# A nanobody against a coffee lipid-transfer protein

The binder covered a largely helical surface, edged by loops, on the non-specific lipid-transfer protein of Coffea arabica. A structure prediction model produced every structure and binding outcome below, and none was measured.

Target sequence: MAKTTVHCYVWLIVATALIVRPSKAFDCIGAQQELIPCLSYLQAADPTPSIECCSGAQDVANSANSSKDDLQSACQCLKSAAQTYPDINYDNAKQLPALCNVNLNITIDPNIDCTKL

Starting nanobody (VHH): QVQLQESGGGLVQAGGSLRLSCAASGRIDSNTIFGWFRQAPGKEREFVATINWGNGKTYYTDSVKGRFTISRDNAKNTVYLQMNSLKPDDTAVYYCAAYVIRSVYSGSPRGLIYWGQGTQVTVSS

Predicted starting complex, target first:
């Protein structure tokens, strides 16, 4: 009984650790924080993105490109976030990855279907 | 709804220090991002620093790294900007902003941005 109970407890701990195994889920709040420096460019107040904007965009791209699930989550995050801010210039949003030399498979576009990425 | 009031601006000599405060009223949830921005005469408003209210994560514009520190005091609903080694180029009106960020999982209404009225910082040579 004691040996069997301890064995079952060990397997339960291992199983719960595997279930709760940390994965790198896309952090939507953190991504939005890092992209705040991009707002002046995205709202067409500045003609080019700043160094801080491009650094944030690179970090967001690295997180988004980690998996298909992360890419879809990033897409939903950024689509929803863009609707929060007034006067987003979507042409500037489209050009942002190229201007920052960032490989991002998402375009900030109010009509994007994030499920088809 | 959030209301923001900046204070602590003033005149200071180059090399000096100043601490700005941004007192927030109303409900502050853990998803709020606070920021400091500044606008010099004849220039666009520019990013200075942000802090995540919940986890304390910070970001800075390059020109202030190592000189400015953003911090928070959750008990006082206040965000600070400690400005050290001030330069004449730091002269501007400093604005506090709160970005209430909508979670993709909440189903809540869109996020909101709140701005303070600004506080003047003047750095003399």
């Amino acid at each position: 009984m004691a040996k069997t109970t301890v064995h079952c407890y060990v397997w339960l701990i291992v199983a719960t650790a595997l279930i709760v195994r940390p994965s790198k889920a896309f952090d939507c709040i953190g991504a939005q924080q890092e992209l705040i420096p991009c707002l002046s460019y995205l709202q067409a107040a500045d003609p080019t993105p700043s160094i801080e904007c491009c650094s944030g965009a690179q970090d967001v791209a690295n997180s988004a490109n980690s998996s298909k699930d992360d890419l879809q989550s990033a897409c939903q995050c950024l689509k929803s976030a863009a609707q929060t801010y007034p006067d987003i210039n979507y042409d500037n949003a489209k050009q942002l990855p190229a201007l920052c030399n960032v490989n991002l498979n998402i375009t900030i576009d109010p009509n994007i279907d994030c499920t088809k990425l | 709804q959030v209301q923001l009031q900046e204070s602590g601006g003033g005149l200071v000599q180059a090399g000096g220090s100043l601490r700005l405060s941004c007192a927030a009223s109303g409900r502050i949830d853990s998803n709020t991002i606070f920021g400091w921005f500044r606008q010099a005469p004849g220039k666009e408003r520019e990013f200075v620093a942000t802090i995540n209210w919940g986890n304390g994560k910070t970001y800075y514009t390059d020109s202030v790294k190592g000189r400015f520190t953003i911090s928070r005091d959750n008990a006082k609903n206040t965000v600070y900007l400690q400005m050290n080694s001030l330069k004449p180029d730091d002269t501007a009106v400093y604005y506090c902003a709160a970005y209430v960020i909508r979670s993709v999982y909440s189903g809540s209404p869109r996020g909101l941005i709140y701005w303070g009225q600004g506080t003047q910082v003047t750095v003399s040579s």

Numbering runs sequentially along each chain, not by an antibody scheme. At the outset, the binder's CDR1 and CDR2 lay along the target helix bearing I29, Q33, E34 and I36. Its framework met target P37 and E52, and CDR3 reached across to C77 and Y85. Each variant was compared with its parent, the best design up to that point.

## CDR3 and its surroundings

With R110K/L112M, the binder likely ranked alongside the parent, which was kept. Binder R110 had grazed target Q83 and T84, and L112 had grazed T84. Both replacements only brushed T84, so these conservative mutations had little to disturb.

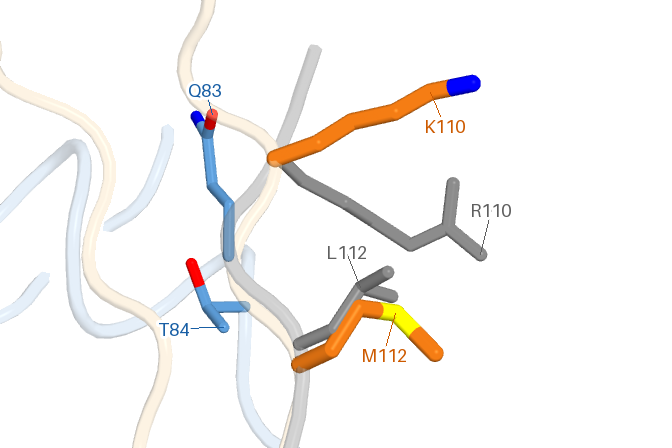
R110K/L112M near target Q83 and T84, with old side chains in gray, new ones in orange and target residues in blue. Dashes in these pictures mark polar contacts in a single prediction; the text goes by what most predictions agree on, which may be fewer bonds.

V104A was expected to leave binding about as it was, and was not adopted. In CDR3, valine had rested against target C77, whereas the smaller alanine just skimmed Q76 and S80. The valine contact apparently contributed little.

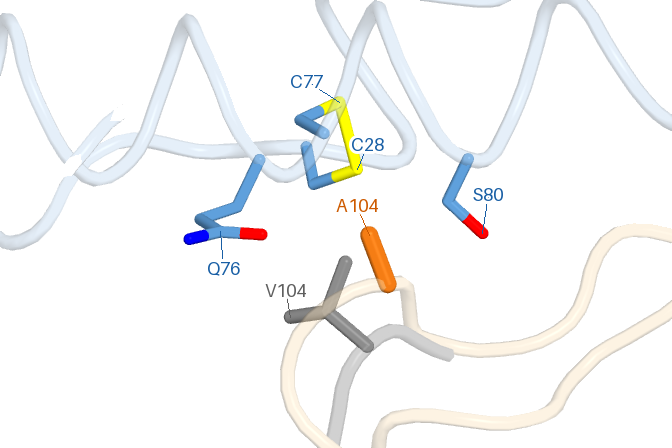
V104A with target C28, Q76, C77 and S80.

The next variant, V104K/I113L, was predicted to be a far looser binder than the parent. Lysine lost the C77 contact and found no lasting partner, while L113 kept isoleucine's contact with target Y85 and added T84. The binder shifted, and its I33 and Y99 left target I36. Neither mutation could be blamed separately.

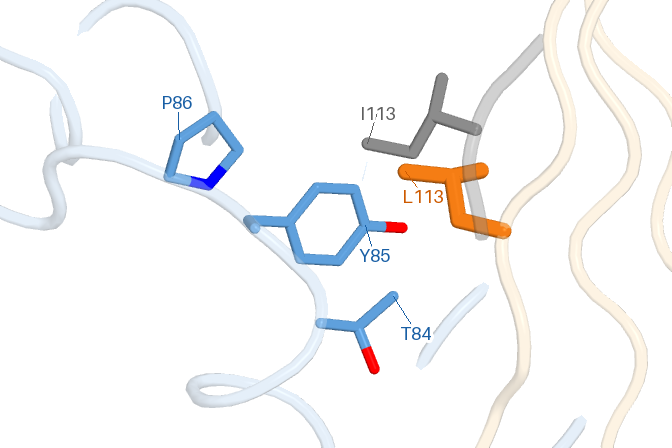
I113L with target T84, Y85 and P86.

In the computational screen, Y99R was predicted to weaken binding greatly. This CDR3 tyrosine had lain against target I36, L39 and Y85, and with arginine the model could not place the binder reliably. A flexible, charged side chain was probably a poor substitute for a ring on so hydrophobic a patch.

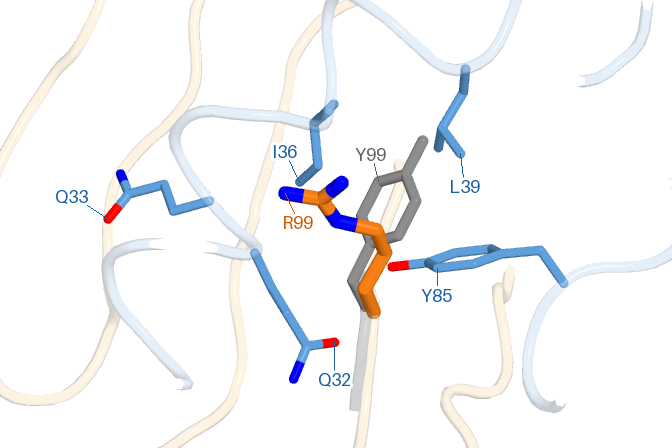
Y99R, laid onto the earlier design's pose, with target Q32, Q33, I36, L39 and Y85.

Here I51T/R102I lowered predicted binding. Position 51 in CDR2 grazed target Q33 before and after, while position 102 in CDR3 lost its faint contact with Q32. The binder moved, parting its I33 from target I36 and its T61 from E52. The small local changes did not explain that movement.

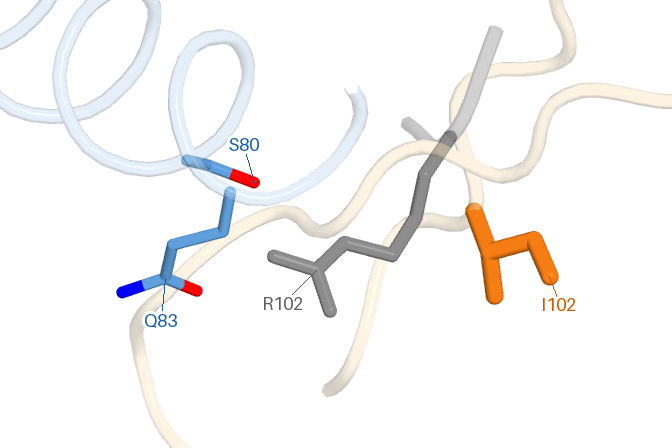
R102I with target S80 and Q83.

With V104P/G111S, the binder likely ranked above the parent, and it became the new parent. Proline gave up valine's C77 contact without a consistent replacement, while serine settled against target T84, which glycine had only brushed. Proline may have stiffened CDR3, but the gain belonged to the pair.

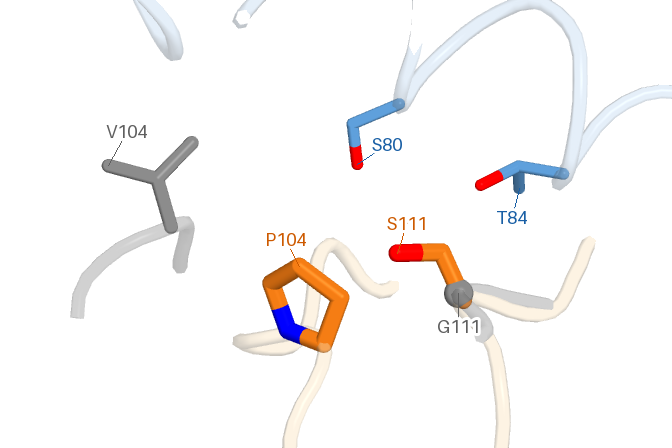
V104P/G111S, with the old binder laid onto the new pose, near target S80 and T84.

## The Q33 helix and the flank of CDR3

N52Y was expected to weaken binding sharply. The CDR2 asparagine had lightly touched target I29 and Q33. Tyrosine pressed against Q33 and I36 and hydrogen-bonded to the Q33 backbone, but the binder was displaced. Its T50 lost a hydrogen bond to Q33, and framework F37 and F47 left target I36 and P37, respectively. The new contacts seemed to come at the expense of established ones.

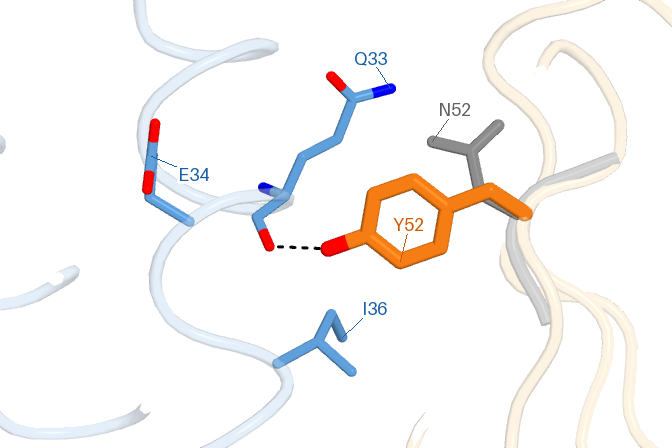
N52Y, with the old binder laid onto the new pose, near target Q33, E34 and I36.

Y105D gave a binder predicted to be tighter than the parent, and was carried forward. Neither tyrosine nor aspartate held a persistent target contact from this CDR3 position, so the contacts at this stage did not explain the gain.

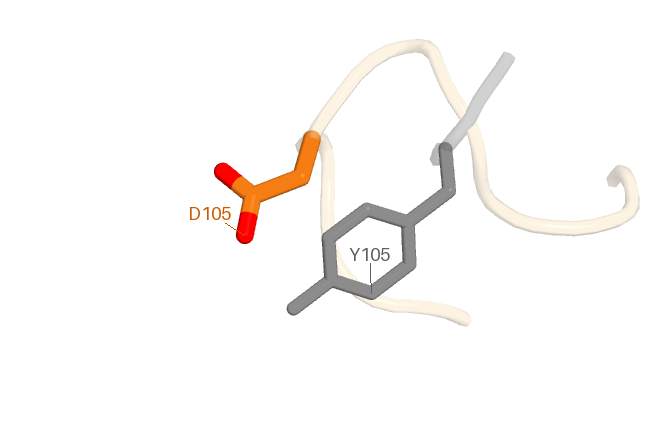
Y105D, with the old binder laid onto the new pose and no target residue close enough to draw.

The screen predicted that I33W/S111N would weaken binding greatly. In CDR1, isoleucine had nestled among target I29, Q33 and I36, but tryptophan retained only I36. Asparagine merely grazed T84, where serine had sat closely. The binder shifted, again separating F37 and F47 from target I36 and P37. Tryptophan may have been too bulky, though its effect was not isolated.

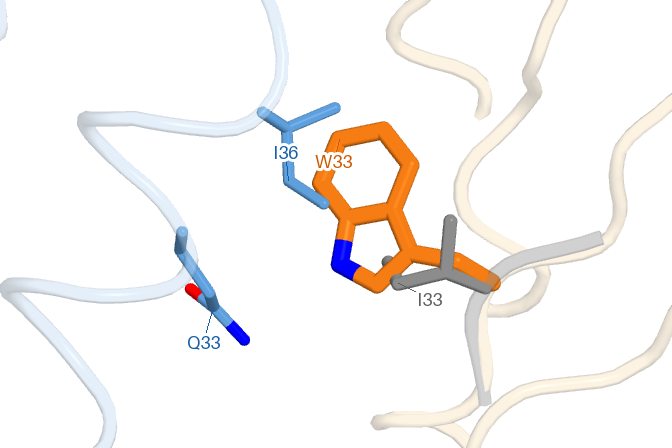
I33W, with the old binder laid onto the new pose, near target Q33 and I36.

Here N52E/L112V lowered predicted binding steeply. Glutamate leaned on target I29, which asparagine had only brushed, and valine lost leucine's slight contact with T84. Binder K57 gained a salt bridge with target D27, but binder I33, F37 and Y59 left I29, I36 and Q33, respectively. As with N52Y, a larger residue at 52 may have disturbed its neighbours, although L112V could have contributed.

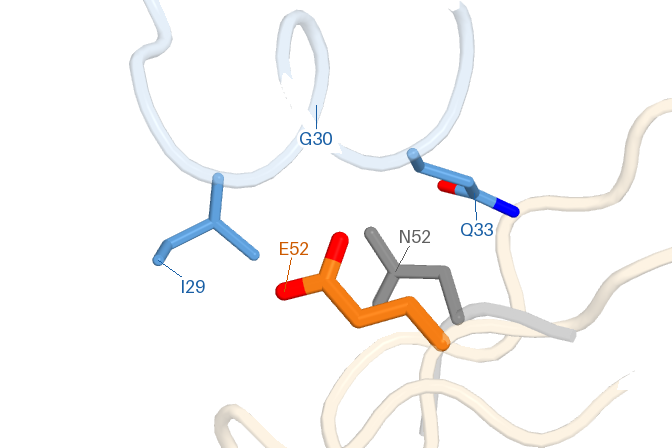
N52E with target I29, G30 and Q33.

With S111K, the binder likely ranked far below the parent. Lysine kept none of serine's contact with target T84, although binder L112 moved against that residue. Farther away, binder Y59 lost its hydrogen bond to target E34, and I33 and F37 lost hydrophobic contacts. A long, charged side chain seemed hard to accommodate here.

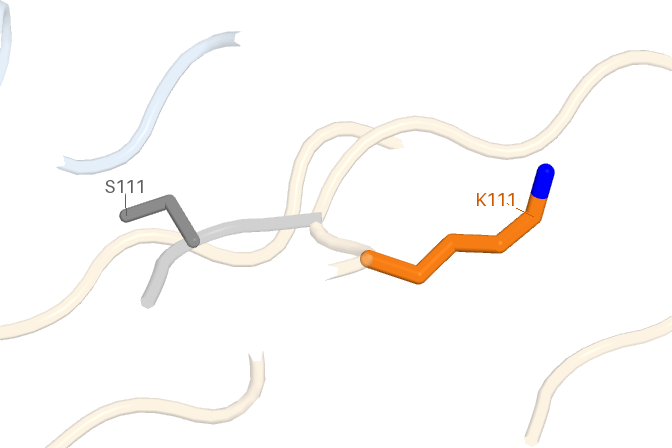
S111K, with the old binder laid onto the new pose and no target residue close enough to draw.

## CDR2 and the contacts around T84

Y59R was expected to weaken binding. The CDR2 tyrosine had covered target Q33 and E34 and hydrogen-bonded to E34. Arginine formed a salt bridge with E34 and a hydrogen bond to the target's E52 backbone, but left Q33, while binder S111 left T84. Exposed salt bridges compete with water, and this one perhaps could not repay the lost packing.

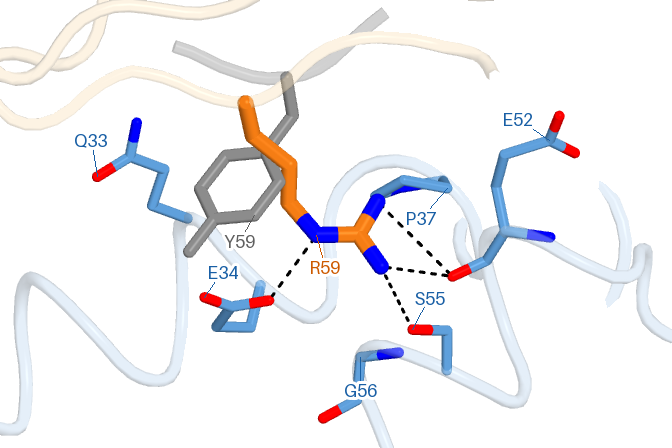
Y59R with target Q33, E34, P37, E52, S55 and G56.

T50H yielded a binder predicted to be much looser than the parent. The CDR2 threonine had hydrogen-bonded to target Q33 while touching I36, and with histidine no dependable binding arrangement emerged. The ring was probably too large for a site that suited threonine's compact pairing of hydroxyl and methyl groups.

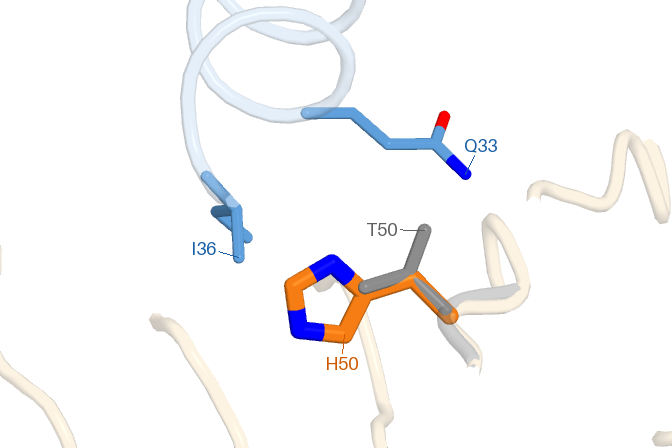
T50H, laid onto the earlier design's pose, with target Q33 and I36.

In the screen, S111L was predicted to weaken binding. Leucine kept serine's contact with target T84 and also reached Y85, so wider contact was not enough. Together with S111K, this suggested that the position preferred a small residue.

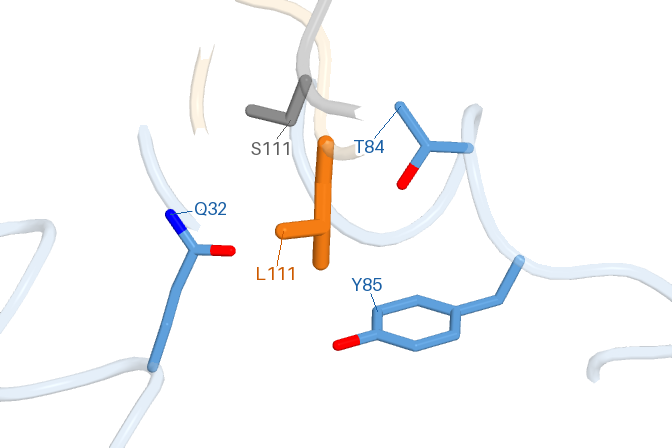
S111L with target Q32, T84 and Y85.

Here S103D/S111G raised predicted binding, and the variant became the parent. In CDR3, S103 had lacked a regular partner, whereas aspartate came within grazing distance of target K24, an opposite charge. Restoring glycine at 111 exchanged serine's packing against T84 for a hydrogen bond from the binder backbone. Either charge attraction or a closer backbone approach could have helped.

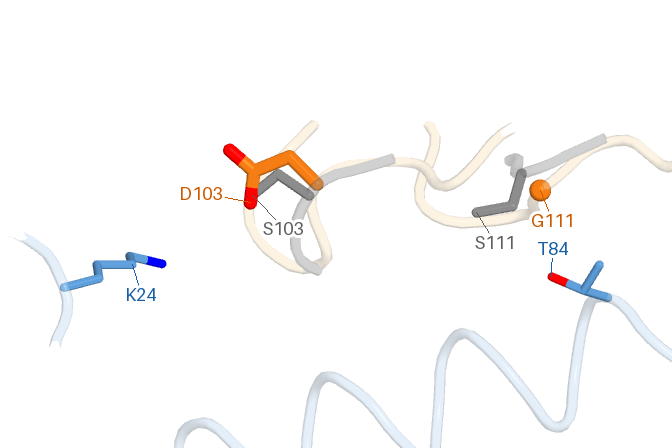
S103D/S111G with target K24 and T84.

With Y59L/I101V, the binder likely ranked level with the parent, which was retained. Leucine stayed against target Q33 but gave up tyrosine's contacts with E34, and valine preserved isoleucine's packing against I29 and Q32. Binder F47 and T61 lost contacts with target E52. A new salt bridge from binder K57 to E34 may have helped offset these losses.

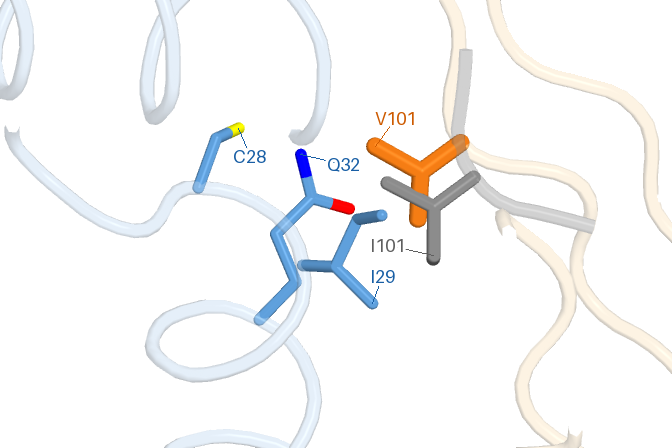
I101V with target C28, I29 and Q32.

R110Y/I113K was expected to weaken binding. In this parent, R110 lay against target Q83 and hydrogen-bonded to its backbone, while I113 rested on T84 and Y85. Neither replacement maintained a target contact, so either loss, or both, could have accounted for the decline.

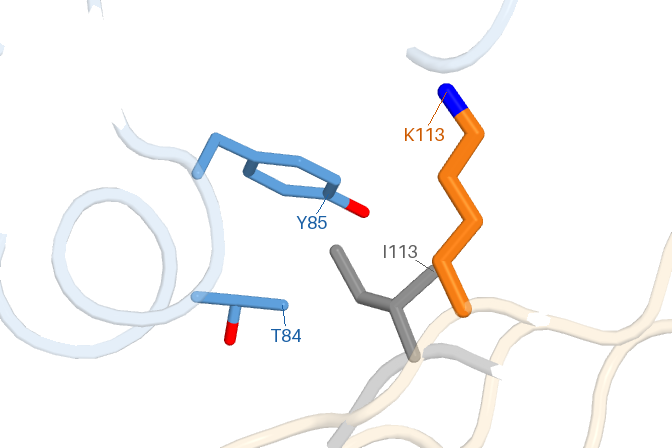
I113K with target T84 and Y85.

## The interface as a whole

The best design carried S103D/V104P/Y105D, with position 111 back at its original glycine. It was predicted to bind far better than the starting nanobody, through a confidently modelled interface.

Final sequence: QVQLQESGGGLVQAGGSLRLSCAASGRIDSNTIFGWFRQAPGKEREFVATINWGNGKTYYTDSVKGRFTISRDNAKNTVYLQMNSLKPDDTAVYYCAAYVIRDPDSGSPRGLIYWGQGTQVTVSS

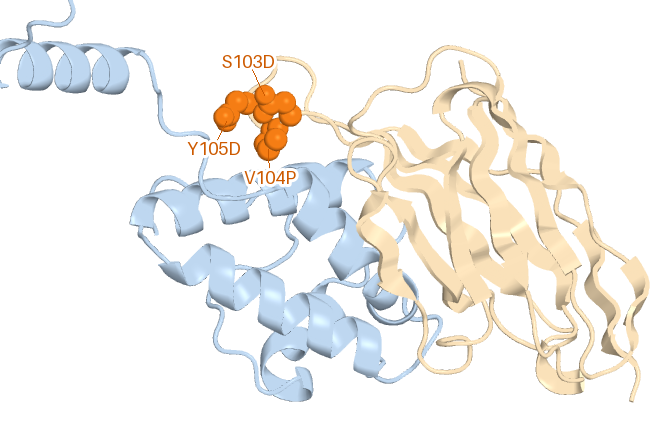
The final complex, with the target pale blue, the binder pale orange and side chains that differ from the start as orange spheres.

In this final model, binder P104 lay against target C28, Q76 and C77, and D105 formed a salt bridge with K24. Neither interaction had been evident when those mutations first appeared, so they offered only tentative explanations of the gains.

The predictions favored an aromatic residue at binder position 99 against target I36, L39 and Y85, and a compact threonine at 50 bonding to Q33. Moderately sized aliphatic residues at 33 and 101 covered the helix around target I29, while framework F37 and F47 met I36 and P37. At 59, tyrosine or, in one paired variant, leucine maintained the contact with Q33. In CDR3, the favored combination was proline at 104 flanked by aspartates near target K24, arginine at 110 beside Q83, glycine at 111 beside T84, and isoleucine at 113 against Y85.

The predictions disfavored larger side chains at binder positions 50, 52 and 111, and arginine at 59 or 99. Tryptophan at 33 and lysine at 104 or 113 also warranted caution, though each was seen only alongside another mutation. Overall, the modelled target favored a binder that preserved the close fit around Q33 and I36 over one that added contacts at the cost of that fit.